Side-chain edits to a minibinder against a Nocardiopsis phosphopantetheine-binding protein

A phenylalanine on a helix of the target, a phosphopantetheine-binding protein from Nocardiopsis, marked the site addressed by a 94-residue minibinder. Beside it lay valine and leucine side chains, and beyond them a cluster of acidic residues. Nothing was measured in a laboratory: every structure was computed, and every effect was judged from the predicted interface.

Target sequence: MFDKDDVRTRIVEFLGEIYPDRDDISITLRMTDLDSFGIVQLLLALEEHYDVAVLEEMSRFQGEGLEQFADFFSGIGVDTAPAATE

Starting binder sequence: SNPADRELFEAQLEVLEDIEENSGEFTTEELREKLEAVLEKLKESESPEVRRAVRQVAKALESLIRRYGPSKIADETILIMINHLINVLRRLLQ

Modelled complex:
């Protein structure tokens, strides 16, 4: 499980790099506010930064917003849940 | 803006549209190779928008190959990159 605030920060940073001329980049965007290639670039950046595979997991994401996506992405590490709860 | 770039963009747009229209006839490797050929041709452009698009697509493709291997990239992901280039070129040719 990744830190949710860190994931949100990284998403905004990566989107700023992907869309350097956009001035509306924030965690409040919806997924439909991004084009498909932008989403691919974001996922690849996140996969590289956090060393996970998420591209094939995207079909499981059912939310509409980047904030919901950040929460979904933060949970990808849950299958190896932190030992603190065990 | 320059006549050579316009000719280049029109030629590559036609290639990309043909790939997209006939995509079901190609293997994943063929789609990837066709995309790579278009990227190589578009490197001849001086357009900042095209140069950025080529850089972004090439980087994404390189990352996909590194993380998943060239035979495991989904056709849909390659087609997303092809469609992105189509949209960039259409916008520039308007």
């Amino acid at each position: 499980m990744f830190d949710k605030d860190d994931v949100r920060t990284r998403i905004v940073e990566f989107l700023g790099e992907i869309y350097p001329d956009r001035d509306d980049i924030s965690i409040t965007l919806r997924m439909t506010d991004l084009d498909s290639f932008g989403i691919v670039q974001l996922l690849l950046a996140l996969e590289e930064h956090y060393d996970v595979a998420v591209l094939e997991e995207m079909s499981r994401f059912q939310g509409e917003g980047l904030e919901q996506f950040a929460d979904f992405f933060s949970g990808i590490g849950v299958d190896t849940a932190p030992a603190a709860t065990e | 803006s320059n006549p050579a770039d316009r000719e280049l963009f029109e030629a590559q747009l036609e290639v990309l549209e043909d790939i997209e229209e006939n995509s079901g006839e190609f293997t994943t490797e063929e789609l990837r190779e066709k995309l790579e050929a278009v990227l190589e041709k578009l490197k001849e452009s001086e357009s900042p928008e095209v140069r950025r698009a080529v850089r972004q697509v090439a980087k994404a493709l390189e990352s996909l190959i590194r993380r998943y291997g060239p035979s495991k990239i989904a056709d849909e992901t390659i087609l997303i990159m092809i469609n992105h280039l189509i949209n960039v070129l259409r916008r520039l040719l308007q």

In the starting model, the binder met the target mainly through its third and fourth helices. Binder residues Gln56, Val57, Ala60, Ile80, Met81 and His84 surrounded target Phe37, while Arg66, Arg67 and Tyr68 of the binder faced the acidic cluster. Each variant carried one edit to the incumbent, the best design up to that point, and was compared with it.

The first variant had arginine in place of Glu25, a residue on the binder's first helix with no stable contact to the target. Predicted binding was flat against the starting design, which remained the incumbent. The arginine also stayed clear of the target, so the charge reversal was probably too remote to matter.

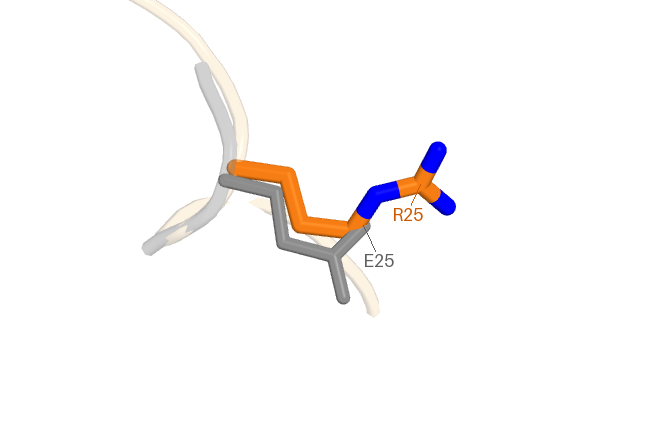
Arginine (orange) in place of binder Glu25 (gray), with no target residue near enough to be drawn in the blue used for the target in close-ups. In every panel, a dashed line is a polar contact in that particular model; the text follows the consensus of the predictions, so the two can differ.

Isoleucine was then put in place of Ser63, which lay on the third helix against target Leu44. In this variant, predicted recognition of the target improved, and it became the incumbent. Ile63 packed against target Glu48 as well as Leu44. The larger, nonpolar side chain probably covered the leucine and the carbon stem of the glutamate better than a small, polar serine could.

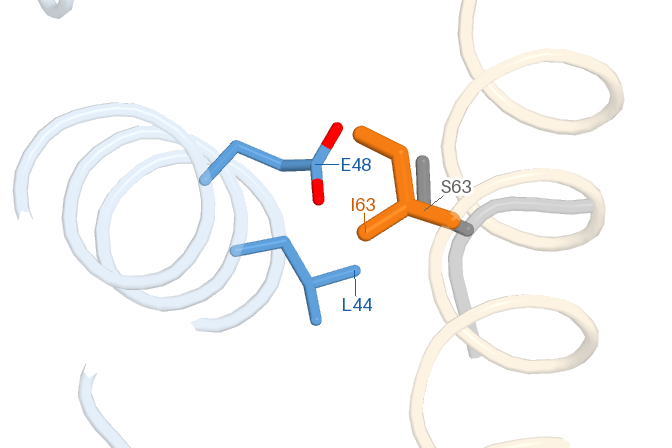
Isoleucine in place of binder Ser63, with target Leu44 and Glu48.

Arginine in place of Ile63 altered the same contact with target Leu44 and Glu48. Following this edit, the binder was predicted to bind about as strongly as before, and isoleucine was retained. Arg63 lay against Leu44 and formed a salt bridge with Glu48. Elsewhere, binder Tyr68 reached target Ala53, and binder Arg67 lost its hydrogen bond to the backbone of target Val52. A side chain long enough to span Leu44 and Glu48 appeared sufficient, whether charged or not.

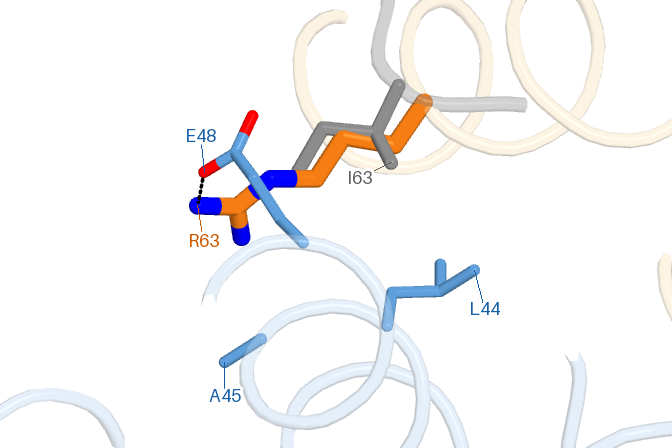
Arginine in place of binder Ile63, with target Leu44, Ala45 and Glu48.

The next edit was asparagine in place of Arg67 on the third helix. This arginine rested on target Glu47, formed salt bridges with Glu47, Glu48 and Asp51, and hydrogen-bonded to the target backbone at Glu47 and Val52. Predicted binding was sharply down against the incumbent. Asn67 only grazed Glu47, and the binder shifted on the target. A short, neutral amide presumably lacked both the reach and the charge to hold this network together.

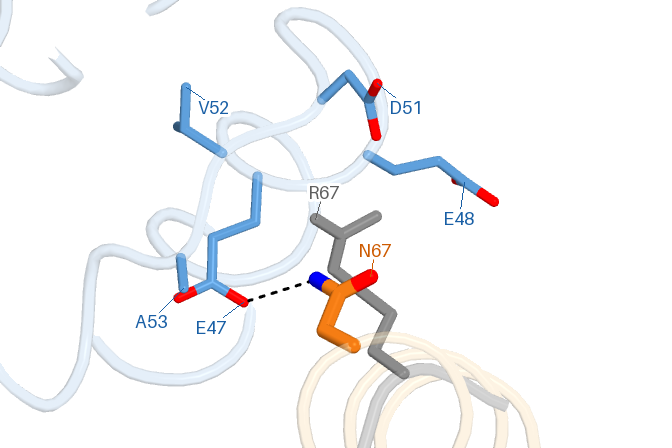
Asparagine in place of binder Arg67, with target Glu47, Glu48, Asp51, Val52 and Ala53.

In the adjoining loop, arginine was put in place of Tyr68, which had hydrogen-bonded to target Glu47 and lain against both that residue and Leu55. Modelled recognition improved over the incumbent, and the edit was carried forward alongside Ile63. Arg68 kept the Leu55 contact and formed salt bridges with target Glu47 and Glu56, while binder Ile73 settled against Leu55 and Glu56. The gain probably came from adding positive charge between acidic residues without giving up the packing on the leucine.

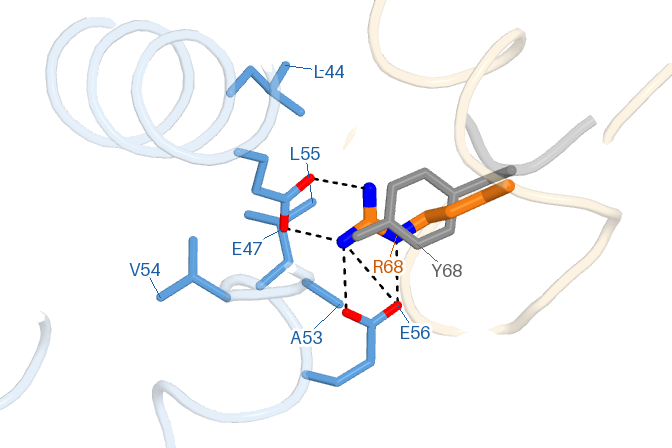
Arginine in place of binder Tyr68, with target residues including Glu47, Leu55 and Glu56.

Asparagine in place of Arg68 changed the residue that now linked target Glu47 and Glu56 and touched Leu55. Following this edit, the binder was expected to bind much more weakly. Asn68 made no lasting contact, and binder Ile73 came away from Leu55 and Glu56, although binder Arg67 gained packing against target Glu48. This suggested that Arg68 both supplied salt bridges and held the nearby part of the binder against the target.

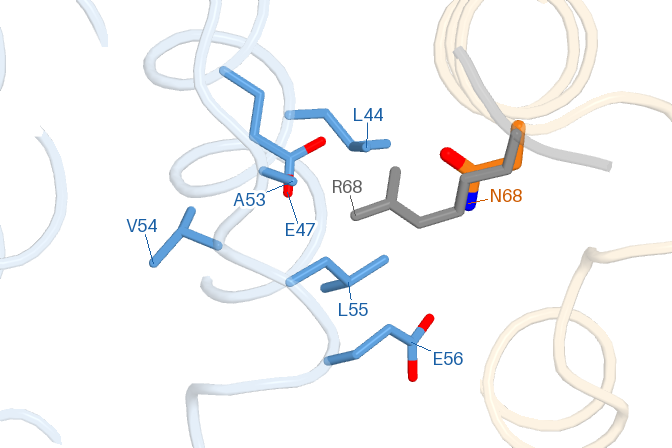
Asparagine in place of binder Arg68, with target residues including Glu47, Leu55 and Glu56.

On the fourth helix, arginine was put in place of Met81, which packed against target Phe37. Predicted binding fell far below that of the incumbent. The variant could not be placed reliably on the target, so no new contacts could be assigned. A plausible cause was the cost of burying a charge where a flexible, nonpolar methionine had met the aromatic ring.

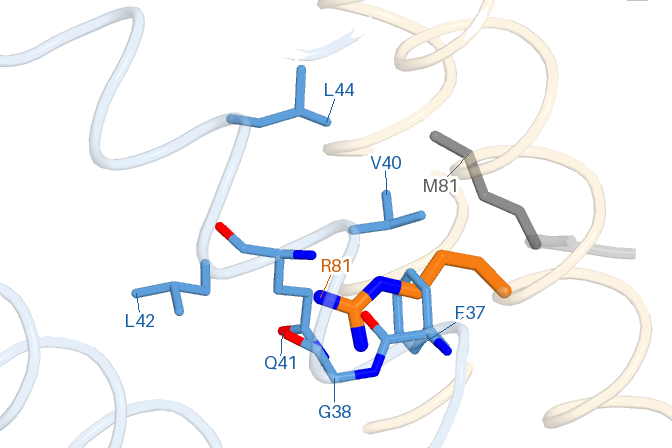
Arginine in place of binder Met81, laid onto the incumbent's pose, with target residues including Phe37, Val40 and Gln41.

Valine in place of Ile73 shortened a fourth-helix side chain that touched target Leu55 and Glu56. In this variant, computed recognition was about equal to that of the incumbent, which was kept. Val73 touched the same residues, so the extra carbon of isoleucine appeared dispensable.

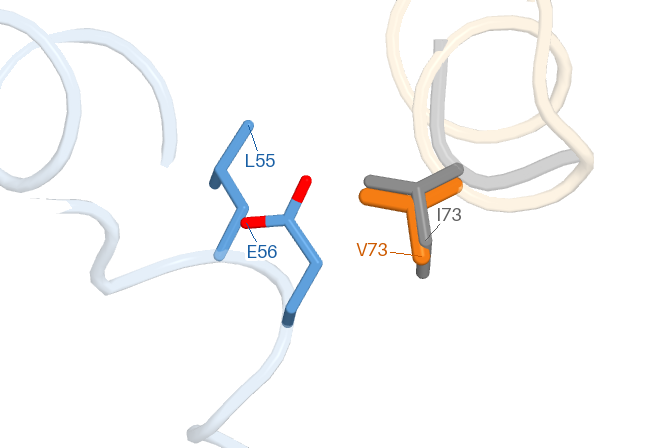
Valine in place of binder Ile73, with target Leu55 and Glu56.

Another variant had lysine in place of Arg52, a third-helix residue that only brushed target Pro20 in the incumbent. Following this edit, the binder was predicted to bind about as strongly as before, and arginine stayed. Lysine kept the positive charge and the same glancing contact, consistent with a position at the margin of the interface.

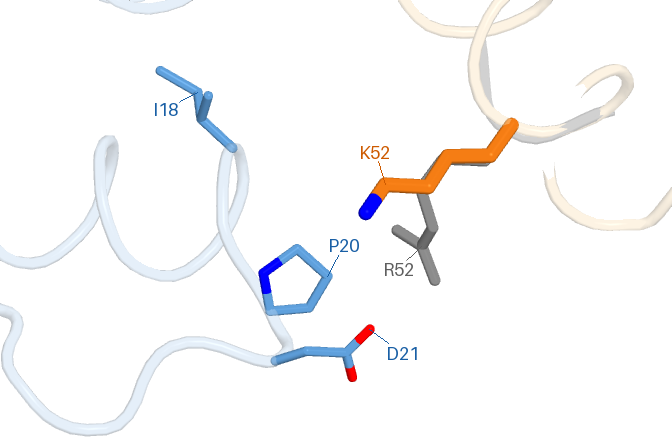
Lysine in place of binder Arg52, with target Ile18, Pro20 and Asp21.

Isoleucine in place of Leu64 moved the branch point of a third-helix side chain that packed against target Leu44. Predicted binding was level with the incumbent, and the edit was not adopted. Ile64 made only faint contact with target Leu44 and Leu55. Binder Arg68, Ile73 and Thr77 also lost packing against target Leu55, Glu56 and Val40, respectively. The contacts did not explain why these losses were tolerated, though the nonpolar bulk was unchanged.

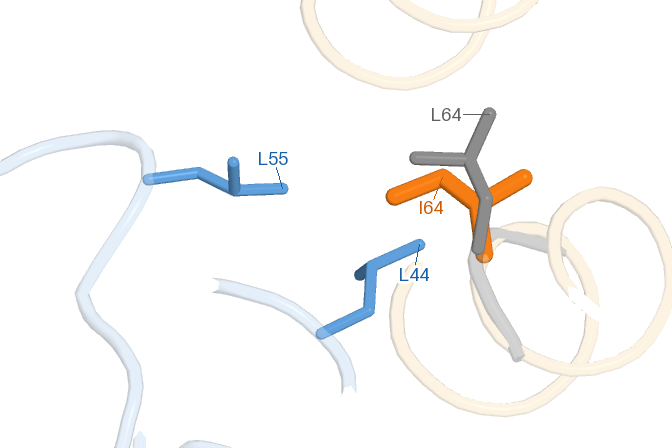
Isoleucine in place of binder Leu64, with target Leu44 and Leu55.

Isoleucine in place of Arg52 removed the charge from the residue that skimmed target Pro20. Modelled recognition roughly matched that of the incumbent, which again stood. Ile52 had no persistent contact, and binder Arg67 lost its hydrogen bond to the backbone of target Val52. Together with the lysine variant, this implied that binder position 52 contributed little.

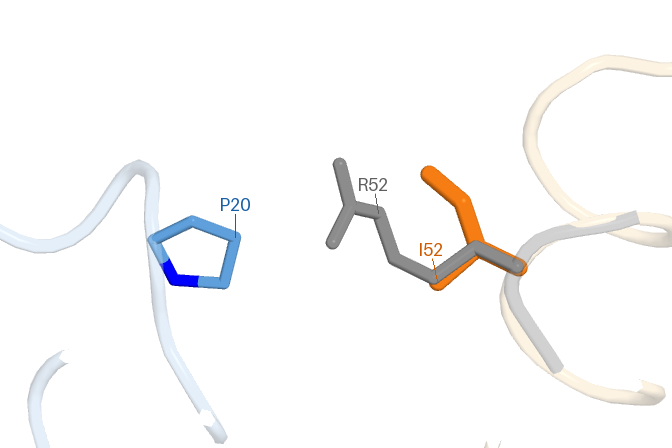
Isoleucine in place of binder Arg52, with target Pro20.

Phenylalanine was next put in place of Arg67, the binder's link to target Glu47, Glu48, Asp51 and the Val52 backbone. Following this edit, the binder was predicted to bind far more weakly. No dependable arrangement of the complex emerged. An aromatic ring offered bulk but neither charge nor hydrogen-bond donors, which probably left the acidic cluster without a suitable partner.

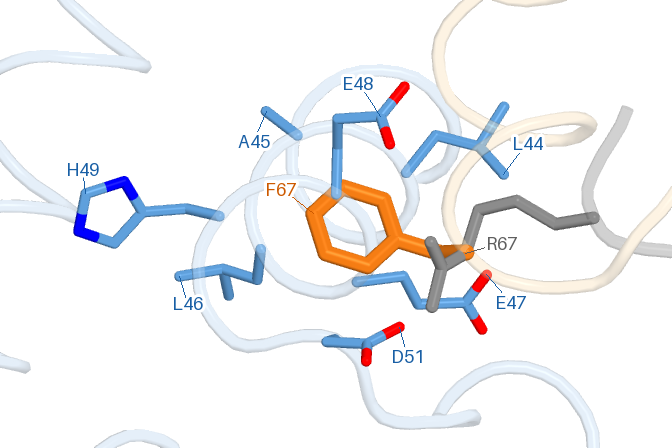
Phenylalanine in place of binder Arg67, laid onto the incumbent's pose, with target residues including Glu47, Glu48 and Asp51.

Isoleucine in place of Thr77 enlarged a fourth-helix residue that sat against target Val40. Predicted binding was down against the incumbent. Ile77 still met Val40, but contacts elsewhere were rearranged. Binder Arg67 gained packing on target Leu55 and a salt bridge with Glu56, to which binder Ser71 also hydrogen-bonded. Meanwhile, binder Leu64 left target Leu44, binder Arg66 lost its salt bridge with target Glu48, and Arg67 lost its hydrogen bond to the backbone of target Glu47. The added bulk may have nudged the third helix from its seat.

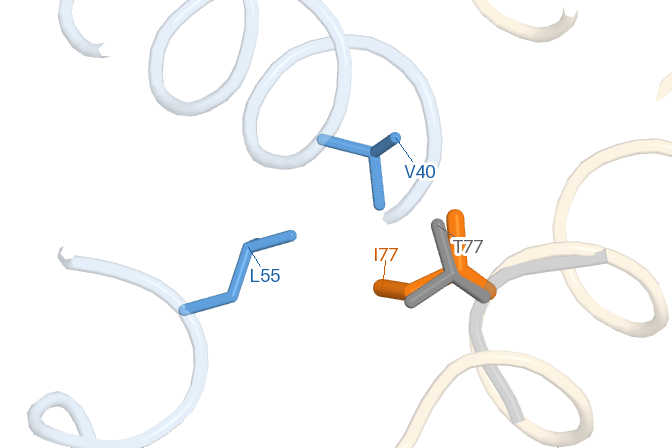
Isoleucine in place of binder Thr77, with target Val40 and Leu55.

Isoleucine in place of Arg67 put a branched hydrocarbon where arginine had engaged target Glu47, Glu48, Asp51 and Val52. In this variant, predicted recognition was far poorer than in the incumbent. Ile67 lay against Glu47 and Glu48 without salt bridges or hydrogen bonds, and binder Ile73 lost its hold on target Leu55 and Glu56. As with asparagine and phenylalanine, the likely cause was the loss of a long, positively charged hydrogen-bond donor.

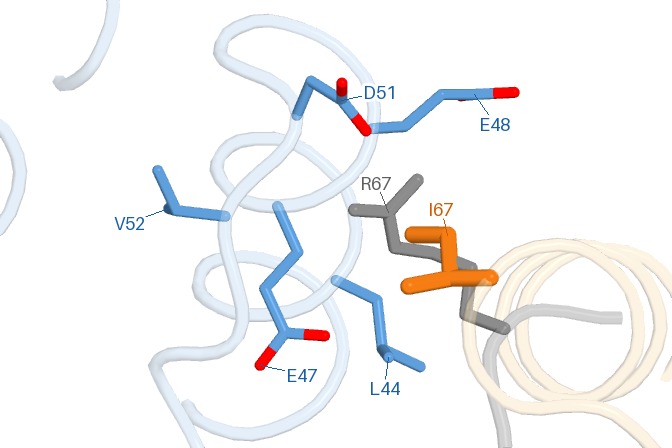
Isoleucine in place of binder Arg67, with target Leu44, Glu47, Glu48, Asp51 and Val52.

Serine was put in place of Arg66, which formed a salt bridge from the third helix to target Glu48. Following this edit, the binder was expected to bind about as strongly as before, and the incumbent was unchanged. Ser66 had no consistent contact with the target. The salt bridge was apparently expendable, perhaps because binder Arg67 also paired with Glu48.

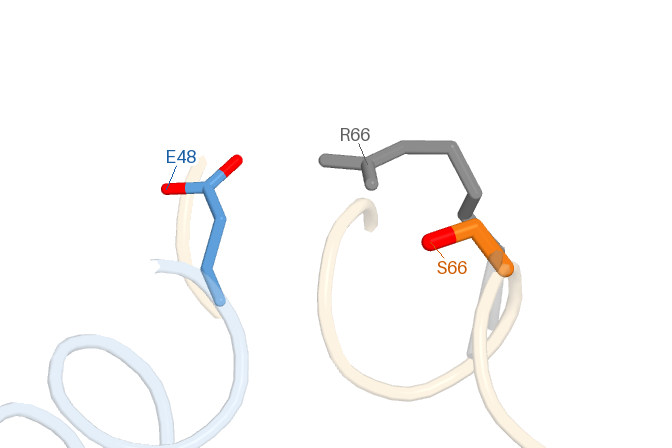
Serine in place of binder Arg66, with target Glu48.

Phenylalanine in place of Arg68 returned a ring to the loop position that touched target Leu55 and paired with Glu47 and Glu56. Computed binding was steeply down against the incumbent. Phe68 packed against Leu55 and Glu56, but binder Ile73 lost both contacts, and binder Arg67 lost its hydrogen bond to the Glu47 backbone. Unlike arginine or the original tyrosine, phenylalanine had no polar group to offer Glu47, and packing alone seemed insufficient.

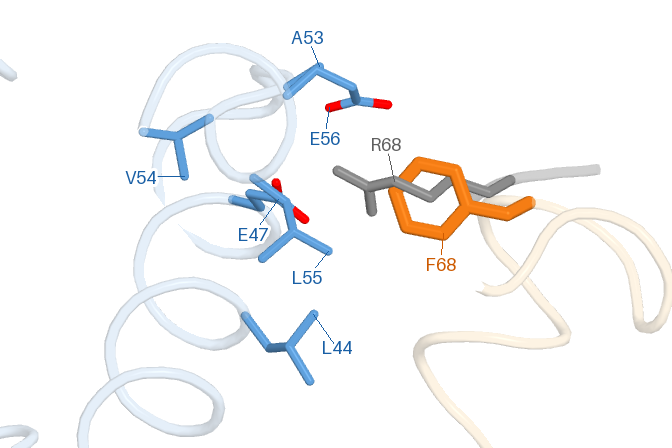
Phenylalanine in place of binder Arg68, with target residues including Glu47, Leu55 and Glu56.

Phenylalanine was also tried in place of Ile80, which lay on the fourth helix against target Ser36, Phe37 and Val40. Modelled recognition was poorer than in the incumbent. Phe80 kept these partners, and binder Arg67 gained packing against target Glu48, but binder Thr77 and Arg68 lost theirs against target Val40 and Leu55, respectively. The ring was probably too large to fit without disturbing the surrounding interface.

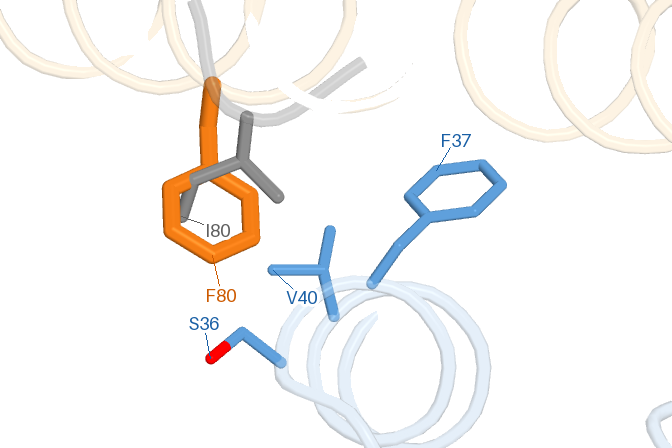
Phenylalanine in place of binder Ile80, with target Ser36, Phe37 and Val40.

Alanine in place of Leu64 left a methyl group where leucine had met target Leu44. Following this edit, the binder was predicted to bind more weakly. Ala64 still touched Leu44, but binder Ile73 parted from target Leu55 and Glu56, and binder Thr77 from target Val40. Since isoleucine had been tolerated here, nonpolar volume seemed to matter more than exact shape, possibly as support for the fourth helix.

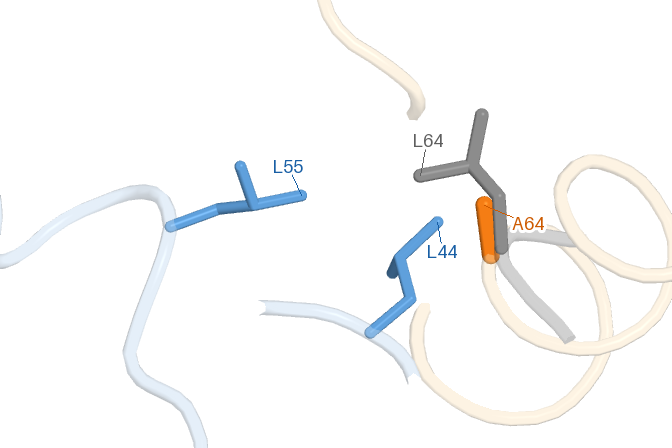
Alanine in place of binder Leu64, with target Leu44 and Leu55.

The best design overall carried isoleucine in place of Ser63 and arginine in place of Tyr68. Its interface was modelled with confidence, and its predicted binding was far better than that of the starting design.

Final binder sequence: SNPADRELFEAQLEVLEDIEENSGEFTTEELREKLEAVLEKLKESESPEVRRAVRQVAKALEILIRRRGPSKIADETILIMINHLINVLRRLLQ

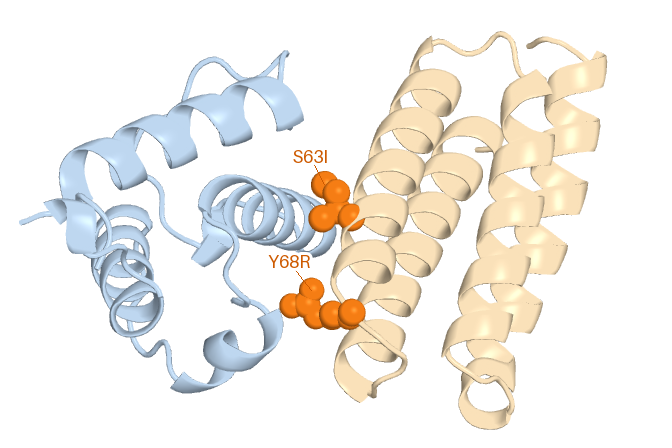
The final complex, with the target in pale blue, the binder in pale orange, and binder Ile63 and Arg68 as orange spheres.

Taken together, the predictions favored a binder that combined positive charge at the target's acidic cluster with well-fitted nonpolar packing over target Phe37, Val40 and Leu44. Arginine was preferred at binder position 67, where it engaged target Glu47, Glu48, Asp51 and nearby backbone, and at position 68, where it joined target Glu47 and Glu56. Over target Leu44, the models favored a side chain at binder position 63 that also reached Glu48, and a leucine-sized hydrocarbon at position 64. Around target Phe37 and Val40, they favored keeping binder Thr77, Ile80 and Met81. Binder Gln56, Val57, Ala60 and His84 also lined Phe37, but their preferences were not tested.

The predictions argued against the neutral replacements tried for binder Arg67 and Arg68, a charged arginine at position 81, extra bulk at positions 77 and 80, and truncation at position 64. The edits at binder positions 25, 52, 66 and 73 made little predicted difference. Positive charge thus appeared useful chiefly where a long side chain could tie neighboring acidic groups of the target together.